# Shaping an antibody against Rpl7ae

How can an antibody grip a surface that mixes charged side chains, small hydrophobic patches and exposed backbone? Polar groups give up water on burial and need well-placed partners in return, while nonpolar groups need a close fit. This is the problem posed by a site on Rpl7ae from Enterocytozoonidae.

Target sequence: MEQREILSEKKSAVLFKLIGEYHNSKNIKKGINETIKAIKDGSALCVVLANDSVPMCLTDSITLLCEQQGTSYVYVQSKDSLGKACKLPLDTISVAIVEKKNEDNTRLNKDFSEFL

Starting antibody Fv: VH: QVQLQESGPGLVKPSETLSLTCTVSGGILSNPNVSWGWIRQPPGKGLEWIGSINRSGTTIYNPSLKSRVTISVDTSKNQFSLKMNSMTAADTAVYYCARGLRGILGGVSGRTRGVLDYWGQGTLVTVSS VL: QSALTQPPSVSGAPGQRVAISCTGSSALIGEDNGVHWYQQLPRTAPKLLIYGNSKRPSGVPDRFSGSQSGTSASLVITGLQPEDEADYFCQSLDSSTKVSVFGTGTKVTVL

Structure prediction before any mutation:
Amino acid sequence: MEQREILSEKKSAVLFKLIGEYHNSKNIKKGINETIKAIKDGSALCVVLANDSVPMCLTDSITLLCEQQGTSYVYVQSKDSLGKACKLPLDTISVAIVEKKNEDNTRLNKDFSEFL
Amino acid sequence: QVQLQESGPGLVKPSETLSLTCTVSGGILSNPNVSWGWIRQPPGKGLEWIGSINRSGTTIYNPSLKSRVTISVDTSKNQFSLKMNSMTAADTAVYYCARGLRGILGGVSGRTRGVLDYWGQGTLVTVSS
Amino acid sequence: QSALTQPPSVSGAPGQRVAISCTGSSALIGEDNGVHWYQQLPRTAPKLLIYGNSKRPSGVPDRFSGSQSGTSASLVITGLQPEDEADYFCQSLDSSTKVSVFGTGTKVTVL
């Protein structure tokens, strides 16, 4: 099993700011089940995973699906930080940034472009 | 899982247009993180990238071929296609379709861009009078 | 148009180490892009071997490794086996034009 590569502190801060900005616009899906659904239906622009998730096999199954479908994914250091970015009181181990069906997603794609 | 299959004629007359189709199974052509590409290989020679297309119809072509090449996508059929005009004997090659990644895979920003992770089996196109 | 240059051939006995270089401009090999490697067995389609300079897809043995330094990338095969006899191509995406470029190819011969 190869070592995970984690986003730099600078890039993580950019990502967390964007997640917070899109929190209320229903472009952020939280948790393993919602992440898997977004990958399978093709709406996921990017998947964000916490490196400190336990057990690691949970996120490994998500990355295998991402690799099969060609969905972009990144690791951030801490599930606590990811949860805070999503405005949740609890830790979050996976998040999907998703396009909205039948809507203009041009700004969303532009804002997240460095993570695509 | 993801499989790509080329289809089209194996013989093309000089000056005519080649038309190939790639059918994708086990994957979604409308995925925003991928591109769909065409590559060719003359017998006994190296690989030459022809071009790619994304789900929006945005194309990038090899500058040496751009004047003769059109790539298109039909998301409803999960297919993408290559047309190449004015074929000559020099265009005799095995033609491959492949999936290219536009996004970050495995957390390495920018380092996975352009990787061709699934390939079709290839189809030989001979240009002969 | 930019080029990725590889040695035409390398050879080694079974069990030995061989290395294949891939050199190009800073637009092809640098911080903003990764180098990918493909194995092409005789009369077959290329198969992804290494991506993003050093990552192995599932099913590729760990005797295959990749690295990048400056404007050069390298594929290393340790414990060379007869089934490794094939053509090997590097590839990257030009960071300025977004055009994909393949290396010139290297034939590996197992003695």
């Amino acid at each position: 099993m190869e070592q995970r590569e984690i986003l730099s502190e600078k890039k993580s801060a950019v990502l967390f700011k964007l997640i917070g900005e899109y929190h209320n616009s229903k472009n952020i899906k939280k948790g393993i089940n919602e992440t898997i659904k977004a990958i399978k239906d093709g709406s996921a622009l990017c998947v964000v995973l916490a490196n400190d998730s336990v057990p690691m096999c949970l996120t490994d199954s998500i990355t295998l699906l991402c690799e099969q479908q060609g969905t972009s994914y990144v690791y951030v250091q801490s599930k606590d930080s990811l949860g805070k970015a999503c405005k949740l009181p609890l830790d979050t181990i996976s998040v999907a940034i998703v396009e909205k069906k039948n809507e203009d997603n041009t700004r969303l794609n532009k804002d997240f472009s460095e993570f695509l | 899982q993801v499989q790509l299959q080329e289809s089209g004629p194996g013989l093309v007359k000089p000056s005519e247009t080649l038309s190939l189709t790639c059918t994708v199974s086990g994957g979604i052509l409308s995925n925003p993180n991928v591109s769909w590409g065409w590559i060719r290989q003359p017998p006994g020679k190296g690989l030459e990238w022809i071009g790619s297309i994304n789900r929006s119809g945005t194309t990038i072509y090899n500058p040496s071929l751009k004047s003769r090449v059109t790539i298109s996508v039909d998301t409803s059929k999960n297919q993408f296609s290559l047309k190449m005009n004015s074929m000559t004997a020099a265009d005799t090659a095995v033609y491959y379709c492949a999936r290219g990644l536009r996004g970050i895979l495995g957390g390495v920003s920018g380092r996975t861009r352009g990787v061709l992770d699934y390939w079709g089996q290839g189809t030989l196109v001979t240009v002969s009078s | 148009q930019s080029a990725l240059t590889q040695p035409p051939s390398v050879s080694g006995a079974p069990g030995q180490r061989v290395a294949i270089s891939c050199t190009g401009s800073s637009a092809l090999i640098g911080e903003d892009n990764g180098v990918h490697w493909y194995q092409q067995l005789p009369r077959t389609a290329p198969k992804l071997l290494i991506y993003g300079n050093s990552k192995r897809p599932s099913g590729v043995p760990d005797r295959f490794s990749g690295s990048q330094s400056g404007t050069s990338a390298s594929l290393v095969i340790t414990g060379l086996q007869p089934e490794d006899e094939a053509d090997y191509f590097c590839q990257s995406l030009d960071s300025s034009t977004k055009v994909s470029v393949f290396g010139t190819g290297t034939k590996v011969t197992v003695l």

Every structure and binding outcome here comes from a computer model's assessment of the interface, and none is measured. Residues are numbered sequentially along each chain, not by an antibody scheme. Each design is made from, and compared with, the best design so far.

## Heavy-chain I104T/V115L

What does heavy-chain I104T/V115L do in CDR-H3? Predicted binding is about the same. The smaller, polar threonine gives up isoleucine's packing against target V74 and F115 but keeps the backbone hydrogen bonds to target S72 and Y73. Heavy-chain position 115 has no lasting contact either way. Neither replacement is kept.

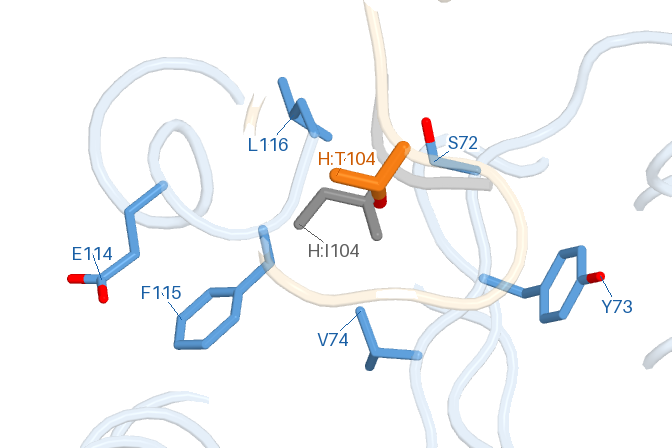
Heavy-chain I104T, with the old side chain in gray, the new one in orange and target residues including S72, Y73, V74 and F115 in blue. The close-ups each come from a single predicted structure, whose polar contacts are dashed; only those that persist from model to model count as bonds in the text.

## Heavy-chain I60V/L105F

How does heavy-chain I60V/L105F fare? The predicted effect is neutral. Leucine in CDR-H3 rests against target E67 and Y73, and the broader phenylalanine also reaches target G70 and T71, with no evident benefit. Heavy-chain position 60 stays out of steady contact. The starting design stands.

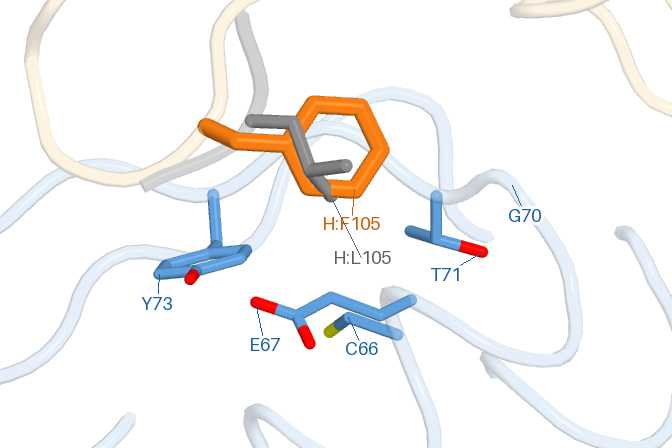
Heavy-chain L105F beside target E67, G70, T71 and Y73.

## Heavy-chain T58S/L105F

What about heavy-chain T58S/L105F? It performs much like the starting design in silico. The ring now lies along target G70 through Y73 and leaves target E67, while neither residue at heavy-chain position 58 engages the target. The pair is set aside.

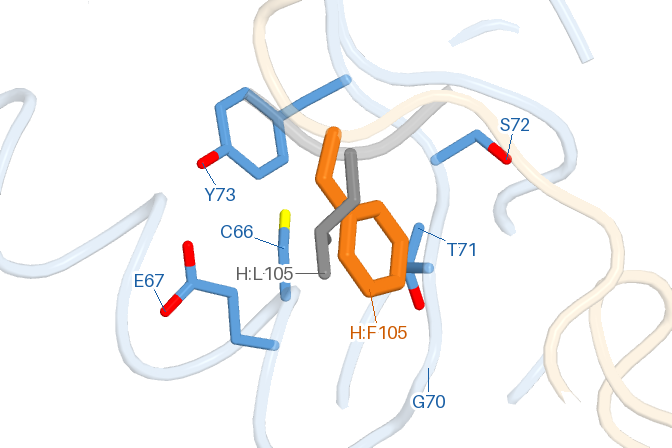
Heavy-chain L105F with target G70, T71, S72 and Y73.

## Heavy-chain R99Y/I104L

What follows from heavy-chain R99Y/I104L? Predicted binding is far weaker, and the pair is dropped. The complex cannot be modelled reliably, so only the old contacts offer clues. Heavy-chain R99 donates hydrogen bonds to the backbone of target E67 and Q68, which tyrosine may be unable to reproduce. Leucine's different branching could also disturb the fit against target V74 and F115.

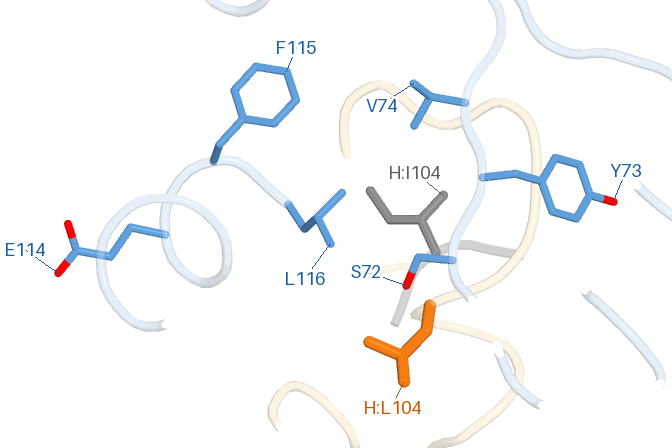
Heavy-chain I104L with target S72, Y73, V74 and F115.

## Heavy-chain P32N/light-chain Y51R

Does heavy-chain P32N/light-chain Y51R change the picture? Expected affinity hardly moves. The CDR-H1 asparagine stays against target L45 and adds a hydrogen bond to target N109, and the framework arginine forms a new salt bridge with target E67. The cost of dehydrating these groups, or the lost contact between heavy-chain I104 and target F115, may cancel the gains. Neither replacement is kept.

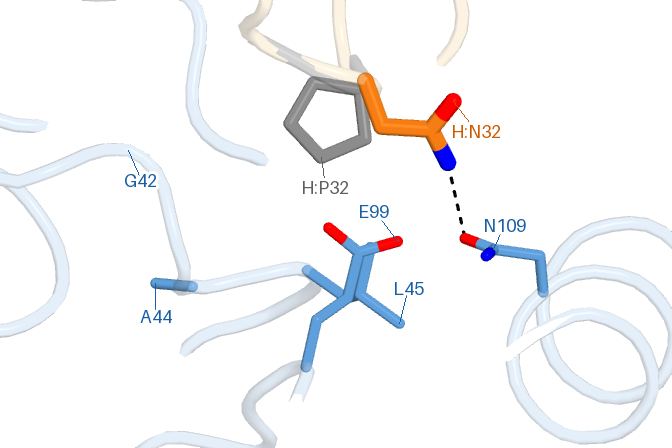
Heavy-chain P32N near target L45, E99 and N109.

## Heavy-chain G103L/R111H

What is the effect of heavy-chain G103L/R111H? It is predicted to diminish binding. Leucine settles against target S72 and L116, which glycine only grazes, but neighboring heavy-chain I104 loses its backbone bond to target Y73 and its contact with target F115. The added bulk may displace the loop, although the histidine, with no steady contact of its own, could act indirectly. The starting design remains in place.

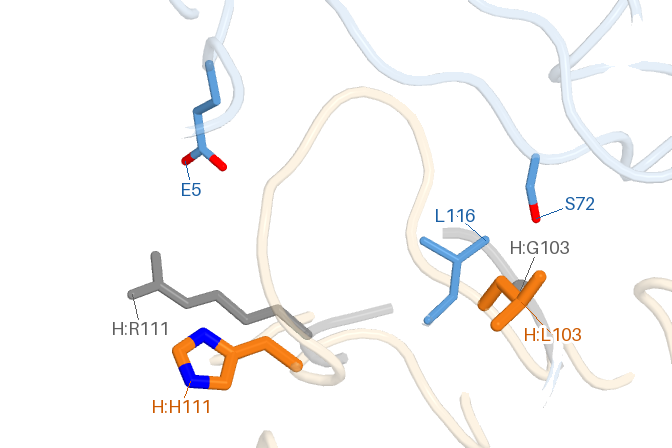
Heavy-chain G103L/R111H with target E5, S72 and L116.

## Heavy-chain I104T/L105F

What happens with the combination heavy-chain I104T/L105F? Predicted binding is stronger, making this the best design so far. Threonine preserves the backbone bonds to target S72 and Y73 and meets target L116 instead of V74 and F115. Phenylalanine covers target E67, G70 and Y73, and heavy-chain R99 gains a bond to the backbone of target Q69. Each replacement has appeared in neutral designs, so the smaller residue and the larger ring may suit the target strand best together.

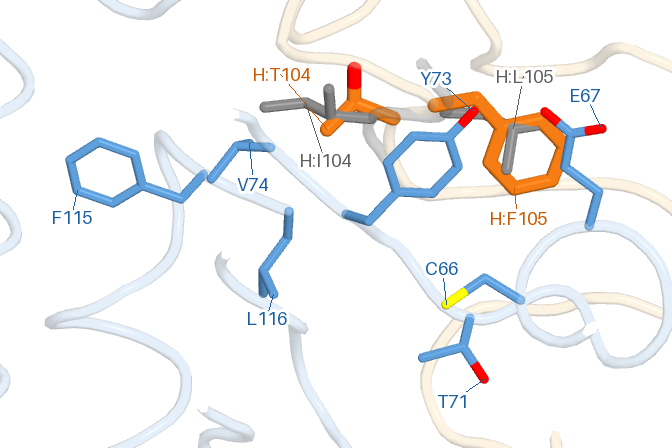
Heavy-chain I104T/L105F with target E67, Y73, V74 and L116.

## Heavy-chain G26I/G106R

How does the interface respond to heavy-chain G26I/G106R? The predicted effect is strongly negative, with no dependable model of the complex. Both glycines hydrogen-bond through their backbones, heavy-chain G26 to target Q69 and heavy-chain G106 to target Y73. Large side chains may crowd these spots or forbid conformations open to glycine. Both glycines stay.

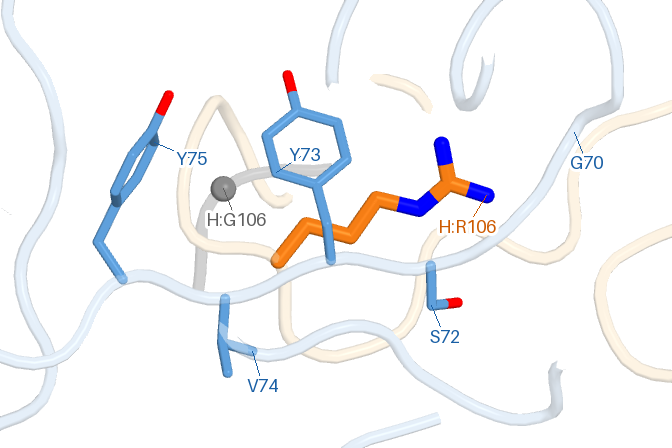
Heavy-chain G106R with target S72, Y73, V74 and Y75.

## Heavy-chain V108L/light-chain L93Y

Where does heavy-chain V108L/light-chain L93Y lead? It is expected to enhance affinity, and both replacements are carried forward. Valine only brushes target E5, whereas leucine bonds to it through its backbone. Heavy-chain S109 also gains hydrogen bonds to that glutamate, and heavy-chain R111 reaches the backbone of target E114. Light-chain position 93 has no steady target contact before or after, so either replacement may work by repositioning CDR-H3.

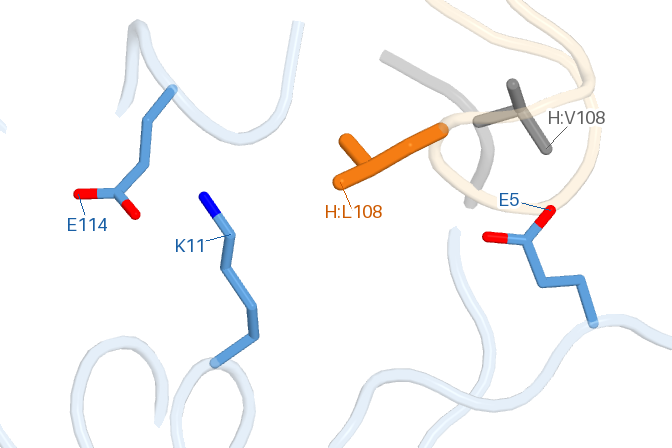
Heavy-chain V108L near target E5, K11 and E114.

## Heavy-chain I28T/G106E

How does heavy-chain I28T/G106E compare? It underperforms by a wide margin in silico and is discarded. Glutamate keeps the backbone bond to target Y73 and presses against target R4, E5, Y73 and Y75, but heavy-chain L108 and S109 lose their bonds to target E5. Repulsion between the glutamates is a plausible cause. In CDR-H1, threonine also gives up isoleucine's contact with target D41.

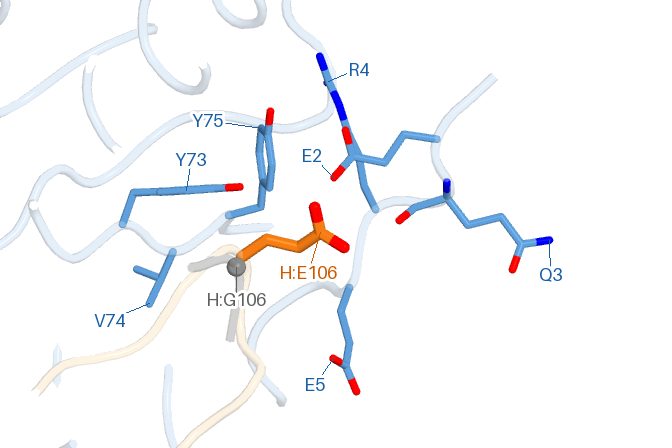
Heavy-chain G106E with target R4, E5, Y73 and Y75.

## Heavy-chain N33Y/R102Q

What comes of heavy-chain N33Y/R102Q? It is expected to reduce affinity sharply. Asparagine hydrogen-bonds to the side chain and backbone of target S72, while tyrosine instead lies against target L45 and bonds to the backbone of target S113. Glutamine loses arginine's glancing contacts, and the CDR-H3 backbone lets go of target E5. A compact amide may fit here better than a ring. Neither replacement is kept.

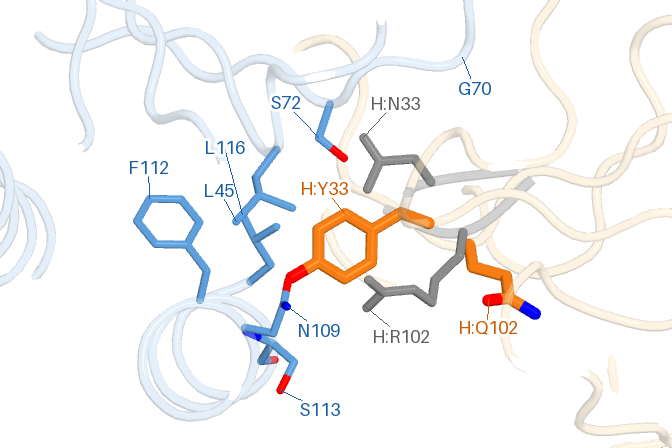
Heavy-chain N33Y/R102Q with target L45, S72, S113 and L116.

## Heavy-chain N31Y/G103I

And heavy-chain N31Y/G103I? Predicted binding is much weaker, and no trustworthy arrangement of the complex emerges. Tyrosine may break asparagine's bond to the backbone of target Q69, and isoleucine may crowd the loop near target S72 and L116, as suspected for leucine earlier. The pair is dropped.

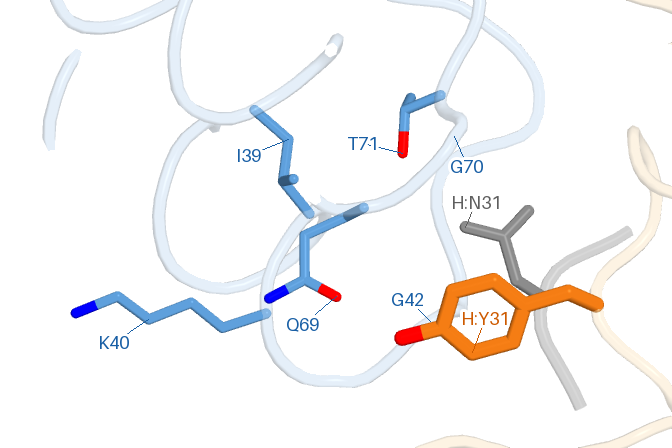
Heavy-chain N31Y near target G42, Q69, G70 and T71.

## Heavy-chain G26N/L108V

What does heavy-chain G26N/L108V bring? It is predicted to boost binding and becomes the best design so far. Asparagine retains glycine's backbone bond to target Q69, and the restored valine retains leucine's to target E5. Heavy-chain R111 loses its bond to target E114. These contacts do not explain the gain.

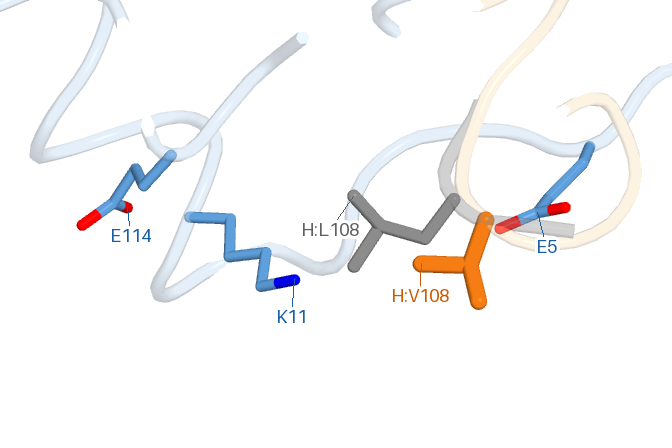
Heavy-chain L108V with target E5, K11 and E114.

## Heavy-chain I28R/T104I

How does heavy-chain I28R/T104I turn out? The predicted effect is large and negative, so neither replacement is adopted. Arginine bonds to the backbone of target D41 but leaves target G42, while isoleucine adds packing against target V74, F115 and L116. Meanwhile, heavy-chain V108 and S109 lose hydrogen bonds to target E5, and heavy-chain P32 parts from target E99. The local gains may come at the expense of how both loops sit.

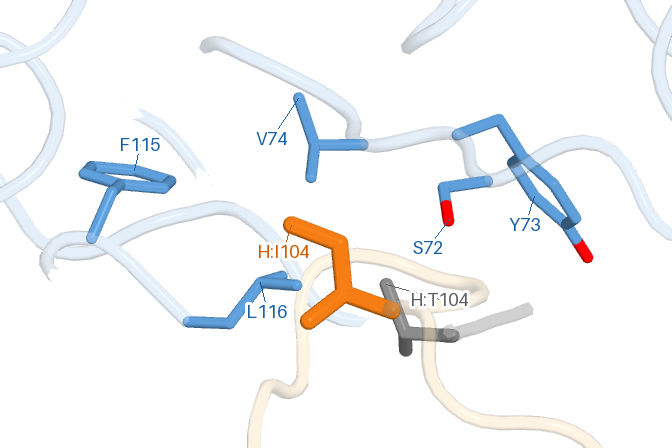
Heavy-chain T104I beside target Y73, V74, F115 and L116.

## Heavy-chain N31D/G106Y

What results from heavy-chain N31D/G106Y? It underperforms severely in silico, leaving the antibody's placement uncertain. Aspartate lacks the amide donor that asparagine offers the backbone of target Q69, and tyrosine may obstruct the close backbone pairing with target Y73. Either could be responsible, and neither is kept.

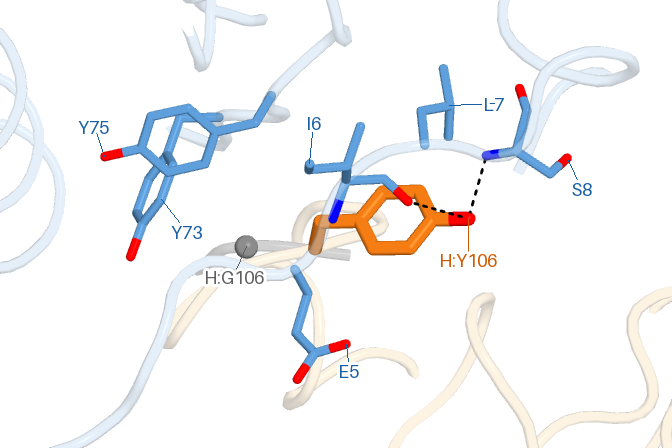
Heavy-chain G106Y with target E5, L7, Y73 and Y75.

## The resulting antibody

The best design overall carries heavy-chain G26N/I104T/L105F and light-chain L93Y, with heavy-chain position 108 back at valine. Its predicted binding is far stronger than the starting design's, and its interface is modelled with confidence.

Final sequence: VH: QVQLQESGPGLVKPSETLSLTCTVSNGILSNPNVSWGWIRQPPGKGLEWIGSINRSGTTIYNPSLKSRVTISVDTSKNQFSLKMNSMTAADTAVYYCARGLRGTFGGVSGRTRGVLDYWGQGTLVTVSS VL: QSALTQPPSVSGAPGQRVAISCTGSSALIGEDNGVHWYQQLPRTAPKLLIYGNSKRPSGVPDRFSGSQSGTSASLVITGLQPEDEADYFCQSYDSSTKVSVFGTGTKVTVL

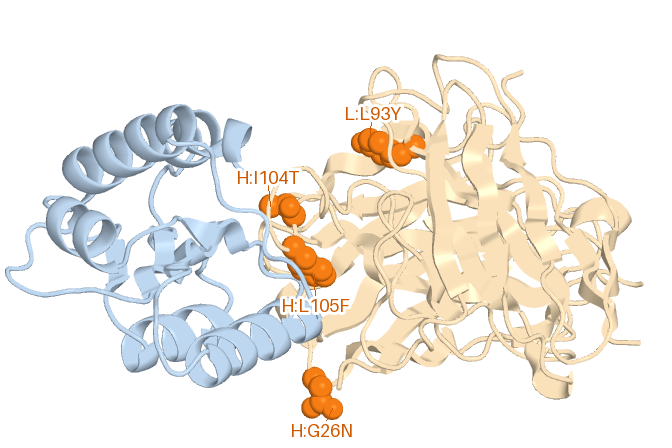
The whole final complex, with the target in pale blue, the antibody in pale orange and side chains that differ from the start as orange spheres.

## What this target wants

The predictions favor a heavy chain that satisfies the target's exposed backbone. In CDR-H3, heavy-chain T104 and G106 pair with the backbone of target Y73, while the ring of F105 between them covers target E67, G70 and Y73. The preferred pattern is a small polar residue, an aromatic one and then glycine. Heavy-chain R99 supplies a long hydrogen-bond donor for the backbone of target E67 through Q69, and heavy-chain V108 and S109 hold target E5 with backbone groups and a hydroxyl.

In CDR-H1, the predictions favor compact amides at heavy-chain N31 and N33, facing target Q69, L45 and S72, with nonpolar heavy-chain I28, P32 and V34 around them. Heavy-chain position 26 bonds through its backbone and accepts asparagine. From CDR-H2, heavy-chain R55 offers a positive charge to target E99.

Because the replacements come in pairs, individual blame is uncertain. Still, the predictions argue against bulk at heavy-chain G103 and G106, against replacing the donors at heavy-chain N31, N33 and R99, and against extra packing that costs the hydrogen bonds to target E5 or Y73.